# Interface mutations in a nanobody designed against a DUF4303 protein

The starting design was a 116-residue nanobody (VHH) that placed all three complementarity-determining regions (CDRs) against its target, a bacterial DUF4303 domain-containing protein. All structures and outcomes described here were predicted by computation, and none was measured experimentally. Residues are numbered sequentially along each chain, not by an antibody scheme.

Target sequence: MDFQVLQLKIEAAARAAFEQVRNKYAGQSFCGYALYSDSDAITVCPAVNSTDHLNKMIAGDPDDAIYYRWSPGEWDHEFEGAECFKDISNLLYNEVMSMQSAERHRDYKEKVYECCVAALESLKKEGFFSDMSESGVLVFTVSDDTNALECDWIARLNRNELAQEFQNWIGG

Starting design: QLQLVESGGGLVQAGGSMRLSCAASGSIAQYAMGWHRQAPGKQRELVAAIVAGFEVYDDSVKGRFTISRDNTKNTVYLQMNSLKVEDTAVYYCARSKGFLQEPYYWGQGTQVTVSS

A model of the two together, with the target as the first chain:
């Protein structure tokens, strides 16, 4: 698999997915954008969080504020725009189904996850997320126990204060 | 801890339709969700799974069964059409970390009985 091409495909899909949400919910303030994958790296999916939704969740459960900020599964626009990723997920599924070893699958998963993070970094460098709130977060996560990797990904995607918040929360 | 509760099972005539629901007590958004079934005297087997928007079906149910999810309700569905006697089983909802991973949360199951 050509992972440079994969990264460009993910970047384009992530752009298209957020533009769909921006257009559908014109007037909302957004405070989070995420990509997420599964533990086999056969899917890539988007999520968006609105500021109103985050504030509502925190107001109802203030002791878990950091959880609501950093957990795309709790976001109000989770999975919206996922159809933009259908061709990517088909490509990933076919690649995984052709693999014969756990070692090759592990190396593949790491490269797919890196493509997702690098795609978000590239969009960030372009100013694509500049309309998000000042406390807005960029997230990549997987349904696996990868806390050390998640800390590294969060630090690449976010300013230091937010990254430290996440790291302290995961350590506590 | 996550709880999965199935509903919608019962008795149905062959050729009929039935919809199963699986209510989760927490988020299902980032996980693989699946329906498995266990017929009398047989091992539990995968019927359908959904990972994000990617759906997989056992060959015996393709074209007849549809899996879907509503993440805002933390609910997974199995629409079963053109039911056959051999579809008779206890149907279980399950969650796993990924499509190729063994489920680690299971529901209690709901009985589906298809009569001729």

In CDR1, A29, Q30 and Y31 rested against target E78, Y36 and S143, respectively. In CDR2, V51 lay on target D38 and T43, A52 on T43, and F54 on the helical Y93. CDR3, from K97 to Q101, hydrogen-bonded to the target loop residues S39 and D40, largely through its backbone. Its K97 also formed salt bridges with target D144 and D145, while its F99 lay against a hydrophobic patch. Each step below was compared with the working design, the best variant up to that point.

1. G98K put a long, charged side chain on a CDR3 glycine whose backbone hydrogen-bonded to target S39. The mutation was computed to be strongly unfavorable and was dropped. The variant could not be placed reliably on the target, possibly because lysine had no room so close to that loop.

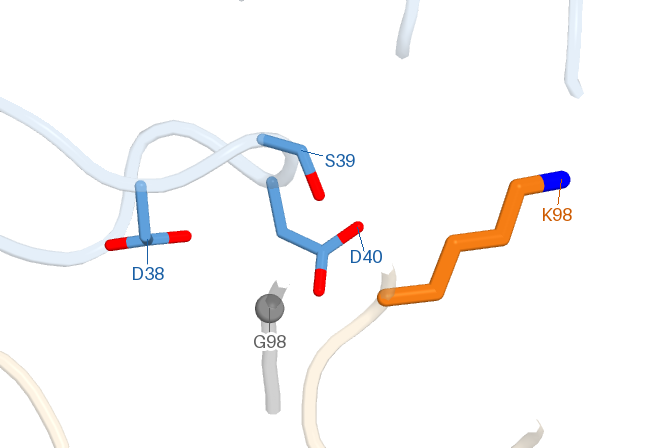
G98K is overlaid on the earlier pose near target D38, S39 and D40, with the old residue in gray, the new in orange and target residues in blue. Each close-up shows one of several predicted models, with close polar atoms joined by dashes; the text counts only contacts that most of the models share.

2. F99L replaced the CDR3 ring that lay against target I42, Y93 and M97, at a position whose backbone bonded to D40. The predicted effect was positive, and L99 entered the working design. Leucine kept the backbone bond but packed only against target I42. The reduced contact did not explain the gain, although a smaller hydrophobic group may have fitted more easily.

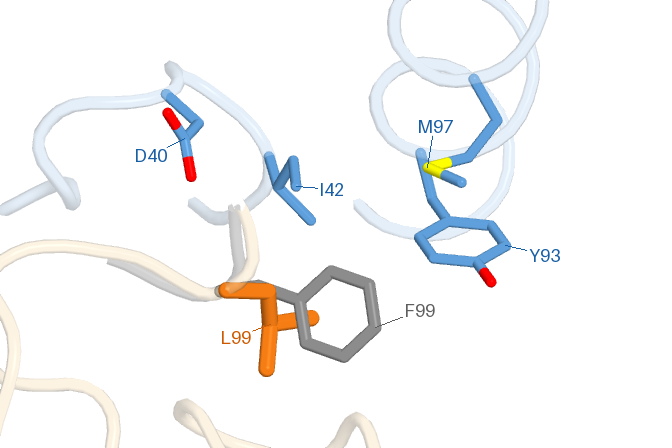
F99L is shown with target D40, I42, Y93 and M97.

3. Q30T shortened a CDR1 residue that rested on Y36, in a target strand. The variant was expected to be a weaker binder, so glutamine stayed. Threonine still touched Y36, and its backbone bonded to target S143, leaving no evident cause in the contacts.

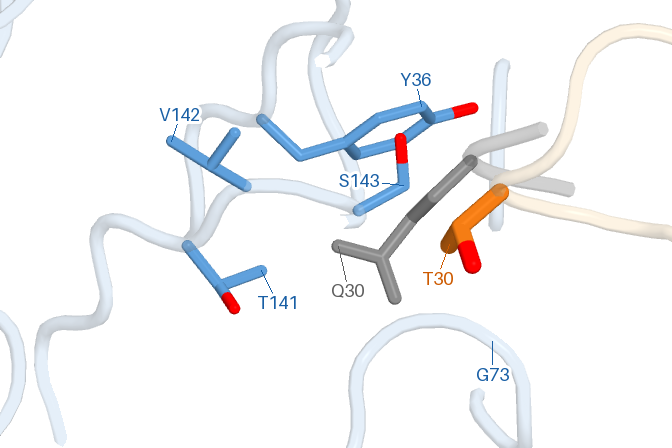
Q30T is shown with target Y36, G73, T141, V142 and S143.

4. A52R introduced arginine where a CDR2 methyl group met target T43. It was predicted to destabilize the complex severely and was not kept. No dependable pose emerged, which suggested that this site could not house a large, charged side chain.

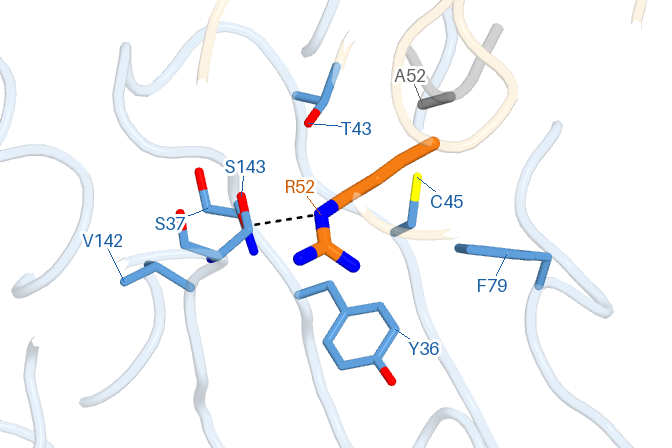
A52R appears among target residues including Y36, T43, C45 and F79.

5. G53L added a side chain to a CDR2 glycine that only grazed target F79. This was computed to be favorable, and L53 was carried forward with L99. Leucine packed against target F79 and the helical E83, probably covering nonpolar surface that glycine had left open.

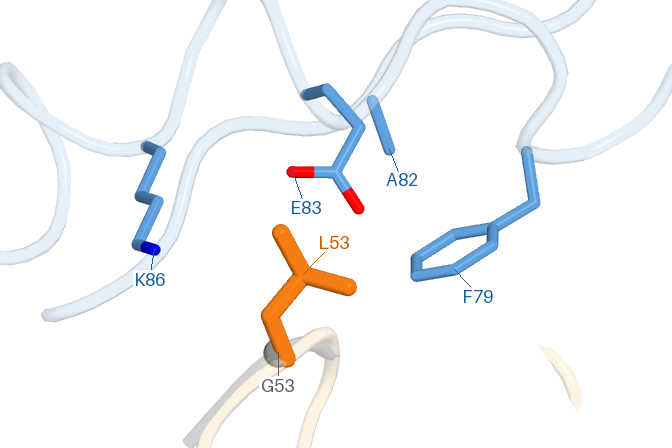
G53L is shown with target F79, A82, E83 and K86.

6. L100Y altered a CDR3 leucine that lay against target D40 and M97 and bonded to D40 through its backbone. The predicted effect was negative, and leucine was retained. Tyrosine preserved those interactions and added packing and a hydrogen bond with target Y93, while binder G98 regained a backbone bond to target S39. These richer contacts did not account for the loss.

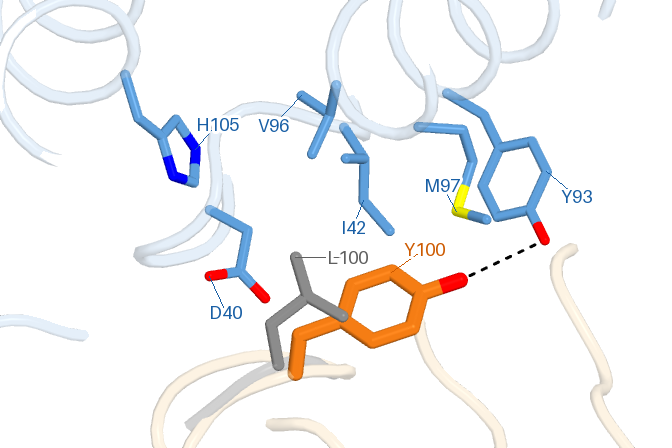
L100Y appears beside target D40, I42, Y93, V96, M97 and H105.

7. V51Y placed an aromatic ring where a CDR2 valine touched target D38 and T43. The result was expected to be a much weaker binder and was set aside. Tyrosine hydrogen-bonded to both residues and reached target I42, but binder framework residue N71 lost its contact with target E78. The bulky ring may have shifted the nanobody on the surface, at a cost the new bonds could not repay.

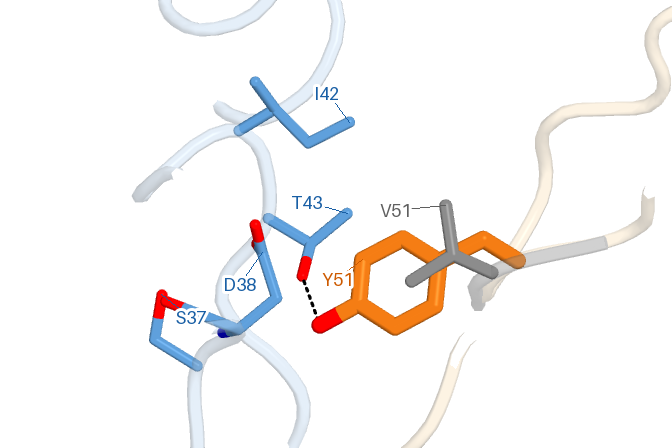
V51Y is shown with target S37, D38, I42 and T43.

8. F54I/K97E changed CDR2 and CDR3 together. Binder F54 had rested on target T43, S89, N90 and Y93, while K97 lay against target S143 and D144 and bonded through its backbone to S39 and S143. The predicted effect was roughly neutral, and neither mutation was adopted. Isoleucine kept the helix contacts but lost T43, and glutamate kept the backbone bonds while bringing a like charge near D144. Binder V56 and G98 gained contacts with target Y93 and S39, respectively. The mutations may each have mattered little, or their effects may have cancelled.

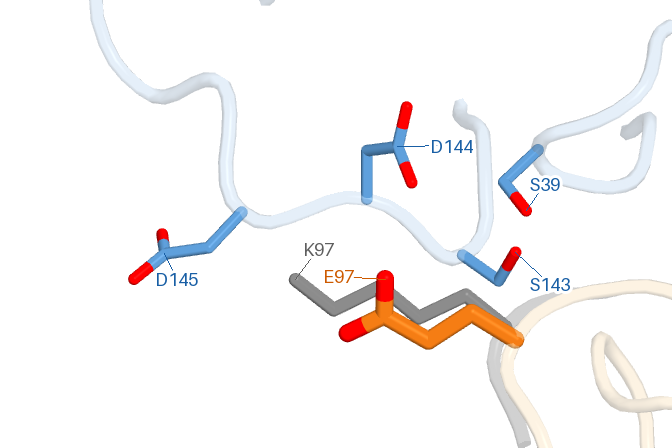
K97E is shown with target S39, S143, D144 and D145.

9. L100G removed the side chain that touched target D40 and M97. It was computed to be highly unfavorable and was discarded. The backbone bond to D40 survived, and binder G98 gained one to target S39, but the packing at position 100 disappeared. Lost hydrophobic contact, perhaps with a more flexible CDR3, was the likely cause.

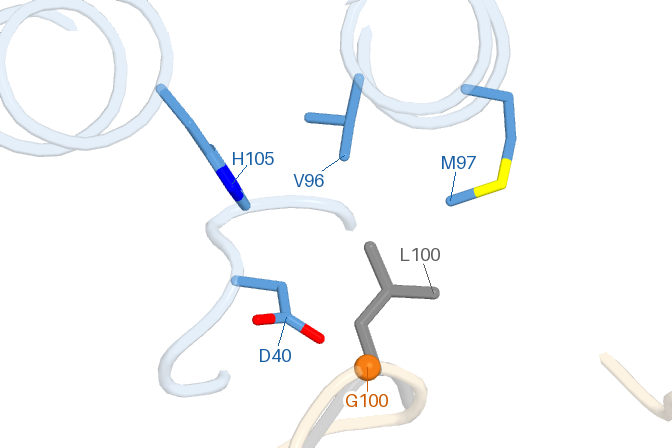
L100G appears beside target D40, V96, M97 and H105.

10. G98A/L100Y enlarged both the glycine that skimmed target D38, S39 and D40 and the leucine that lay on D40 and M97. The pair was predicted to destabilize the complex, leaving the working design unchanged. Alanine touched target D40, while tyrosine packed against Y93 and M97 and hydrogen-bonded to Y93. Binder Q101 gained a bond to target S39, but binder residues 99 and 100 lost their backbone bonds to D40, and V51 parted from target D38. CDR3 may have been displaced, although alanine's share was unclear because L100Y alone had also been unfavorable.

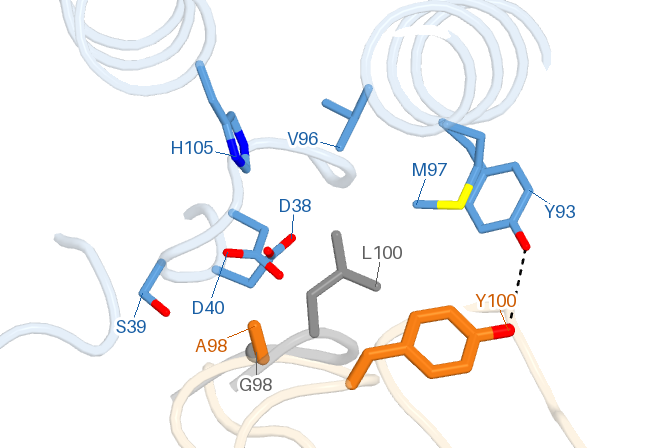
G98A/L100Y is shown with target residues including S39, D40, Y93 and M97.

11. L100H substituted a polar ring for the leucine against target D40 and M97. The predicted effect was strongly negative, and the mutation was dropped. Histidine held its interactions with D40 but no longer reached M97. As with glycine, losing the methionine contact seemed particularly costly.

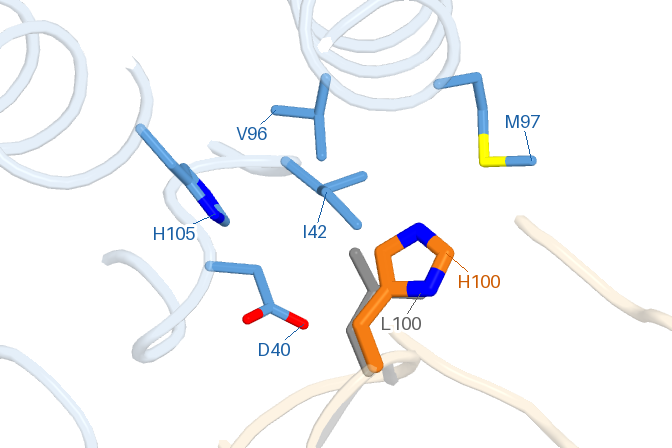
L100H appears beside target D40, I42, V96, M97 and H105.

12. K97R conserved the charge of the lysine that lay against target S143 and D144 and made backbone bonds to S39 and S143. The variant was expected to bind about as well, and lysine remained. Arginine kept those bonds and exchanged the packing for a hydrogen bond to the S143 backbone and a salt bridge with target D145. The trade appeared to be even.

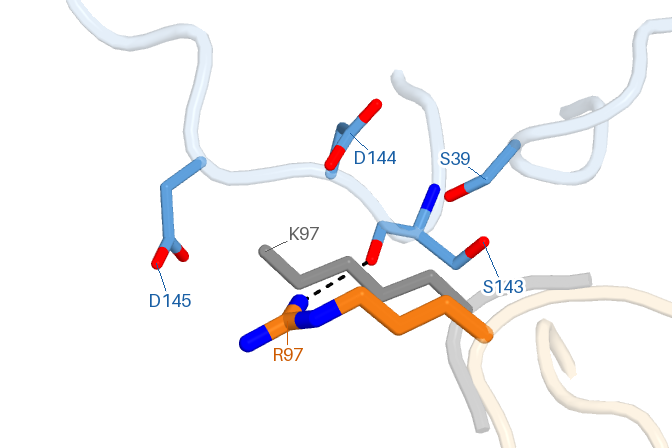
K97R is shown with target S39, S143, D144 and D145.

13. L100R put a long, charged side chain in place of the leucine on target D40 and M97. It was computed to be unfavorable and was not retained. Arginine kept both contacts, added target V96, and bonded to the backbones of target V96 and M99, while binder N71 lost contact with target E78. Its aliphatic stem may have partly stood in for leucine, with a penalty for drawing its charged tip out of water.

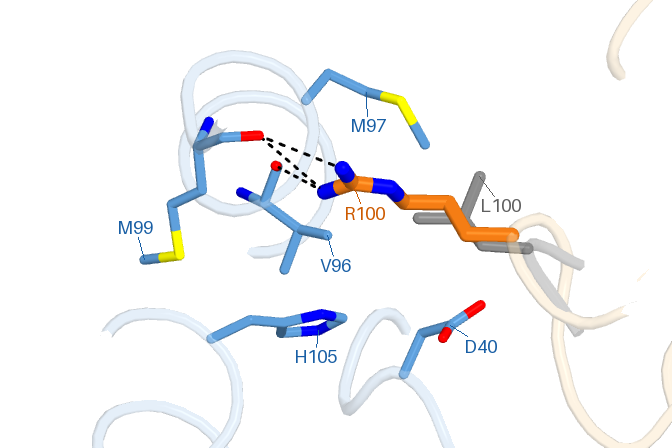
L100R appears beside target D40, V96, M97, M99 and H105.

14. A52G/F54I reduced two CDR2 side chains, the alanine on target T43 and F79 and the phenylalanine on T43, S89, N90 and Y93. Together they were predicted to stabilize the complex, and both joined the working design. Glycine only brushed target T43, C45 and F79, isoleucine packed against I42, S89, N90 and Y93, and binder V56 reached Y93. Less bulk may have let CDR2 settle against the helix, but neither mutation was tested alone, so the gain belonged to the pair.

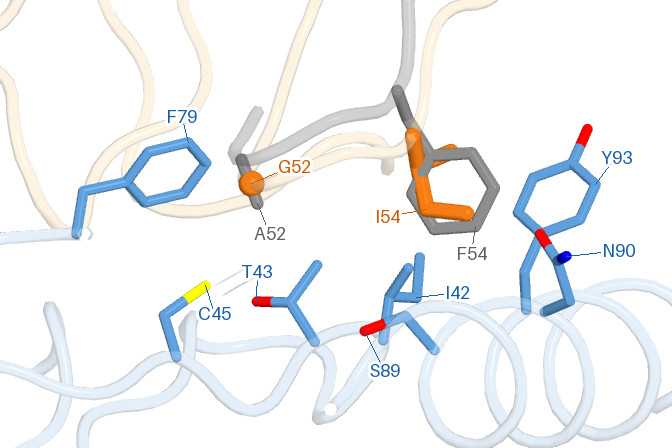
A52G/F54I is shown with target I42, T43, C45, F79, S89, N90 and Y93.

15. L100Y was applied to the updated working design, where leucine still touched target D40 and M97. The variant was expected to be a weaker binder and was set aside. Tyrosine kept the backbone bond and the M97 contact but stopped packing against D40. Binder K97 gained contact with target D144, whereas Q30 lost its bond to the target V142 backbone and its packing against S143. The larger ring may have disturbed the fit as far away as CDR1.

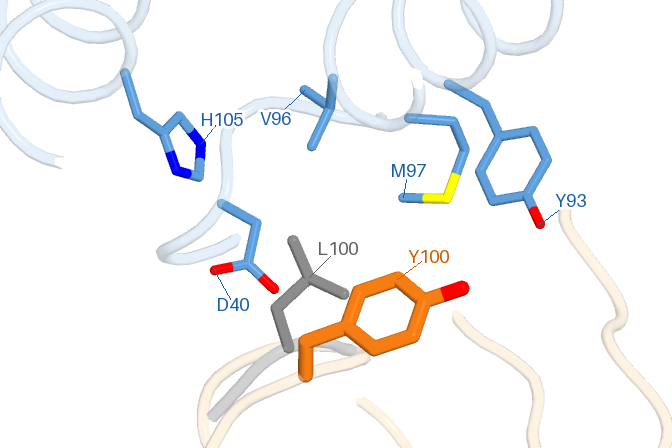
L100Y appears beside target D40, Y93, V96, M97 and H105.

16. G52A/G98R replaced the CDR2 glycine lying loosely near target T43, C45 and F79 and the CDR3 glycine bonded to S39. The pair was predicted to destabilize the complex greatly and was not kept. Alanine again touched T43 and F79, and contact with target I42 passed from binder I54 to V51. Arginine lay against S39 and formed a salt bridge with target D40 but approached the like-charged target K109. Binder K97 lost its bond to the S39 backbone, and L100 its bond to D40. Crowding of CDR3 would fit the G98K result, although the reversion at position 52 may also have contributed.

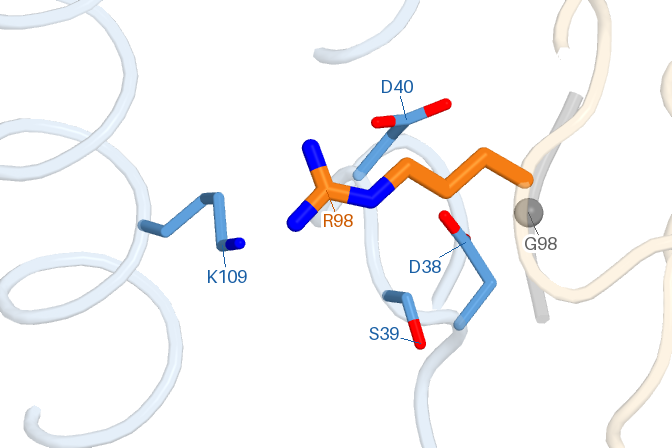
G98R is shown with target D38, S39, D40 and K109.

The best variant was that of step 14, carrying A52G/G53L/F54I/F99L. It was expected to be a much stronger binder than the starting design, and its interface was modelled with confidence.

Final design: QLQLVESGGGLVQAGGSMRLSCAASGSIAQYAMGWHRQAPGKQRELVAAIVGLIEVYDDSVKGRFTISRDNTKNTVYLQMNSLKVEDTAVYYCARSKGLLQEPYYWGQGTQVTVSS

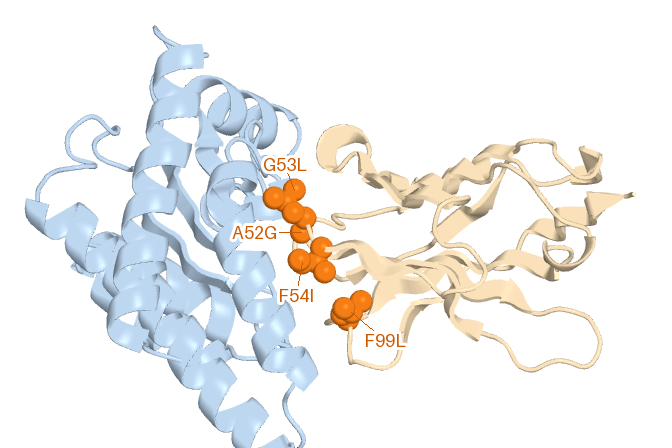
The final complex is shown with the target in pale blue, the binder in pale orange and the side chains differing from the start as orange spheres.

Against this target, the predictions favored a CDR3 whose backbone could hydrogen-bond along target S39 and D40, with glycine at binder position 98, leucine at 99 against target I42 and Y93, and leucine at 100 against D40 and M97. Every replacement at 100 was computed to be unfavorable, most severely those that lost M97. Binder position 97, beside the target's acidic D144 and D145, accepted lysine or arginine, and position 30, on target Y36, did better with glutamine than threonine.

In CDR2, the predictions favored valine at 51, leucine at 53 against target F79 and the adjoining helix, and glycine at 52 paired with isoleucine at 54 against target I42, S89, N90 and Y93. They argued against tyrosine at 51 and long, positively charged residues at 52 or 98. Overall, they favored aliphatic side chains of moderate size that left the backbone bonds intact over larger ones offering extra polar contacts.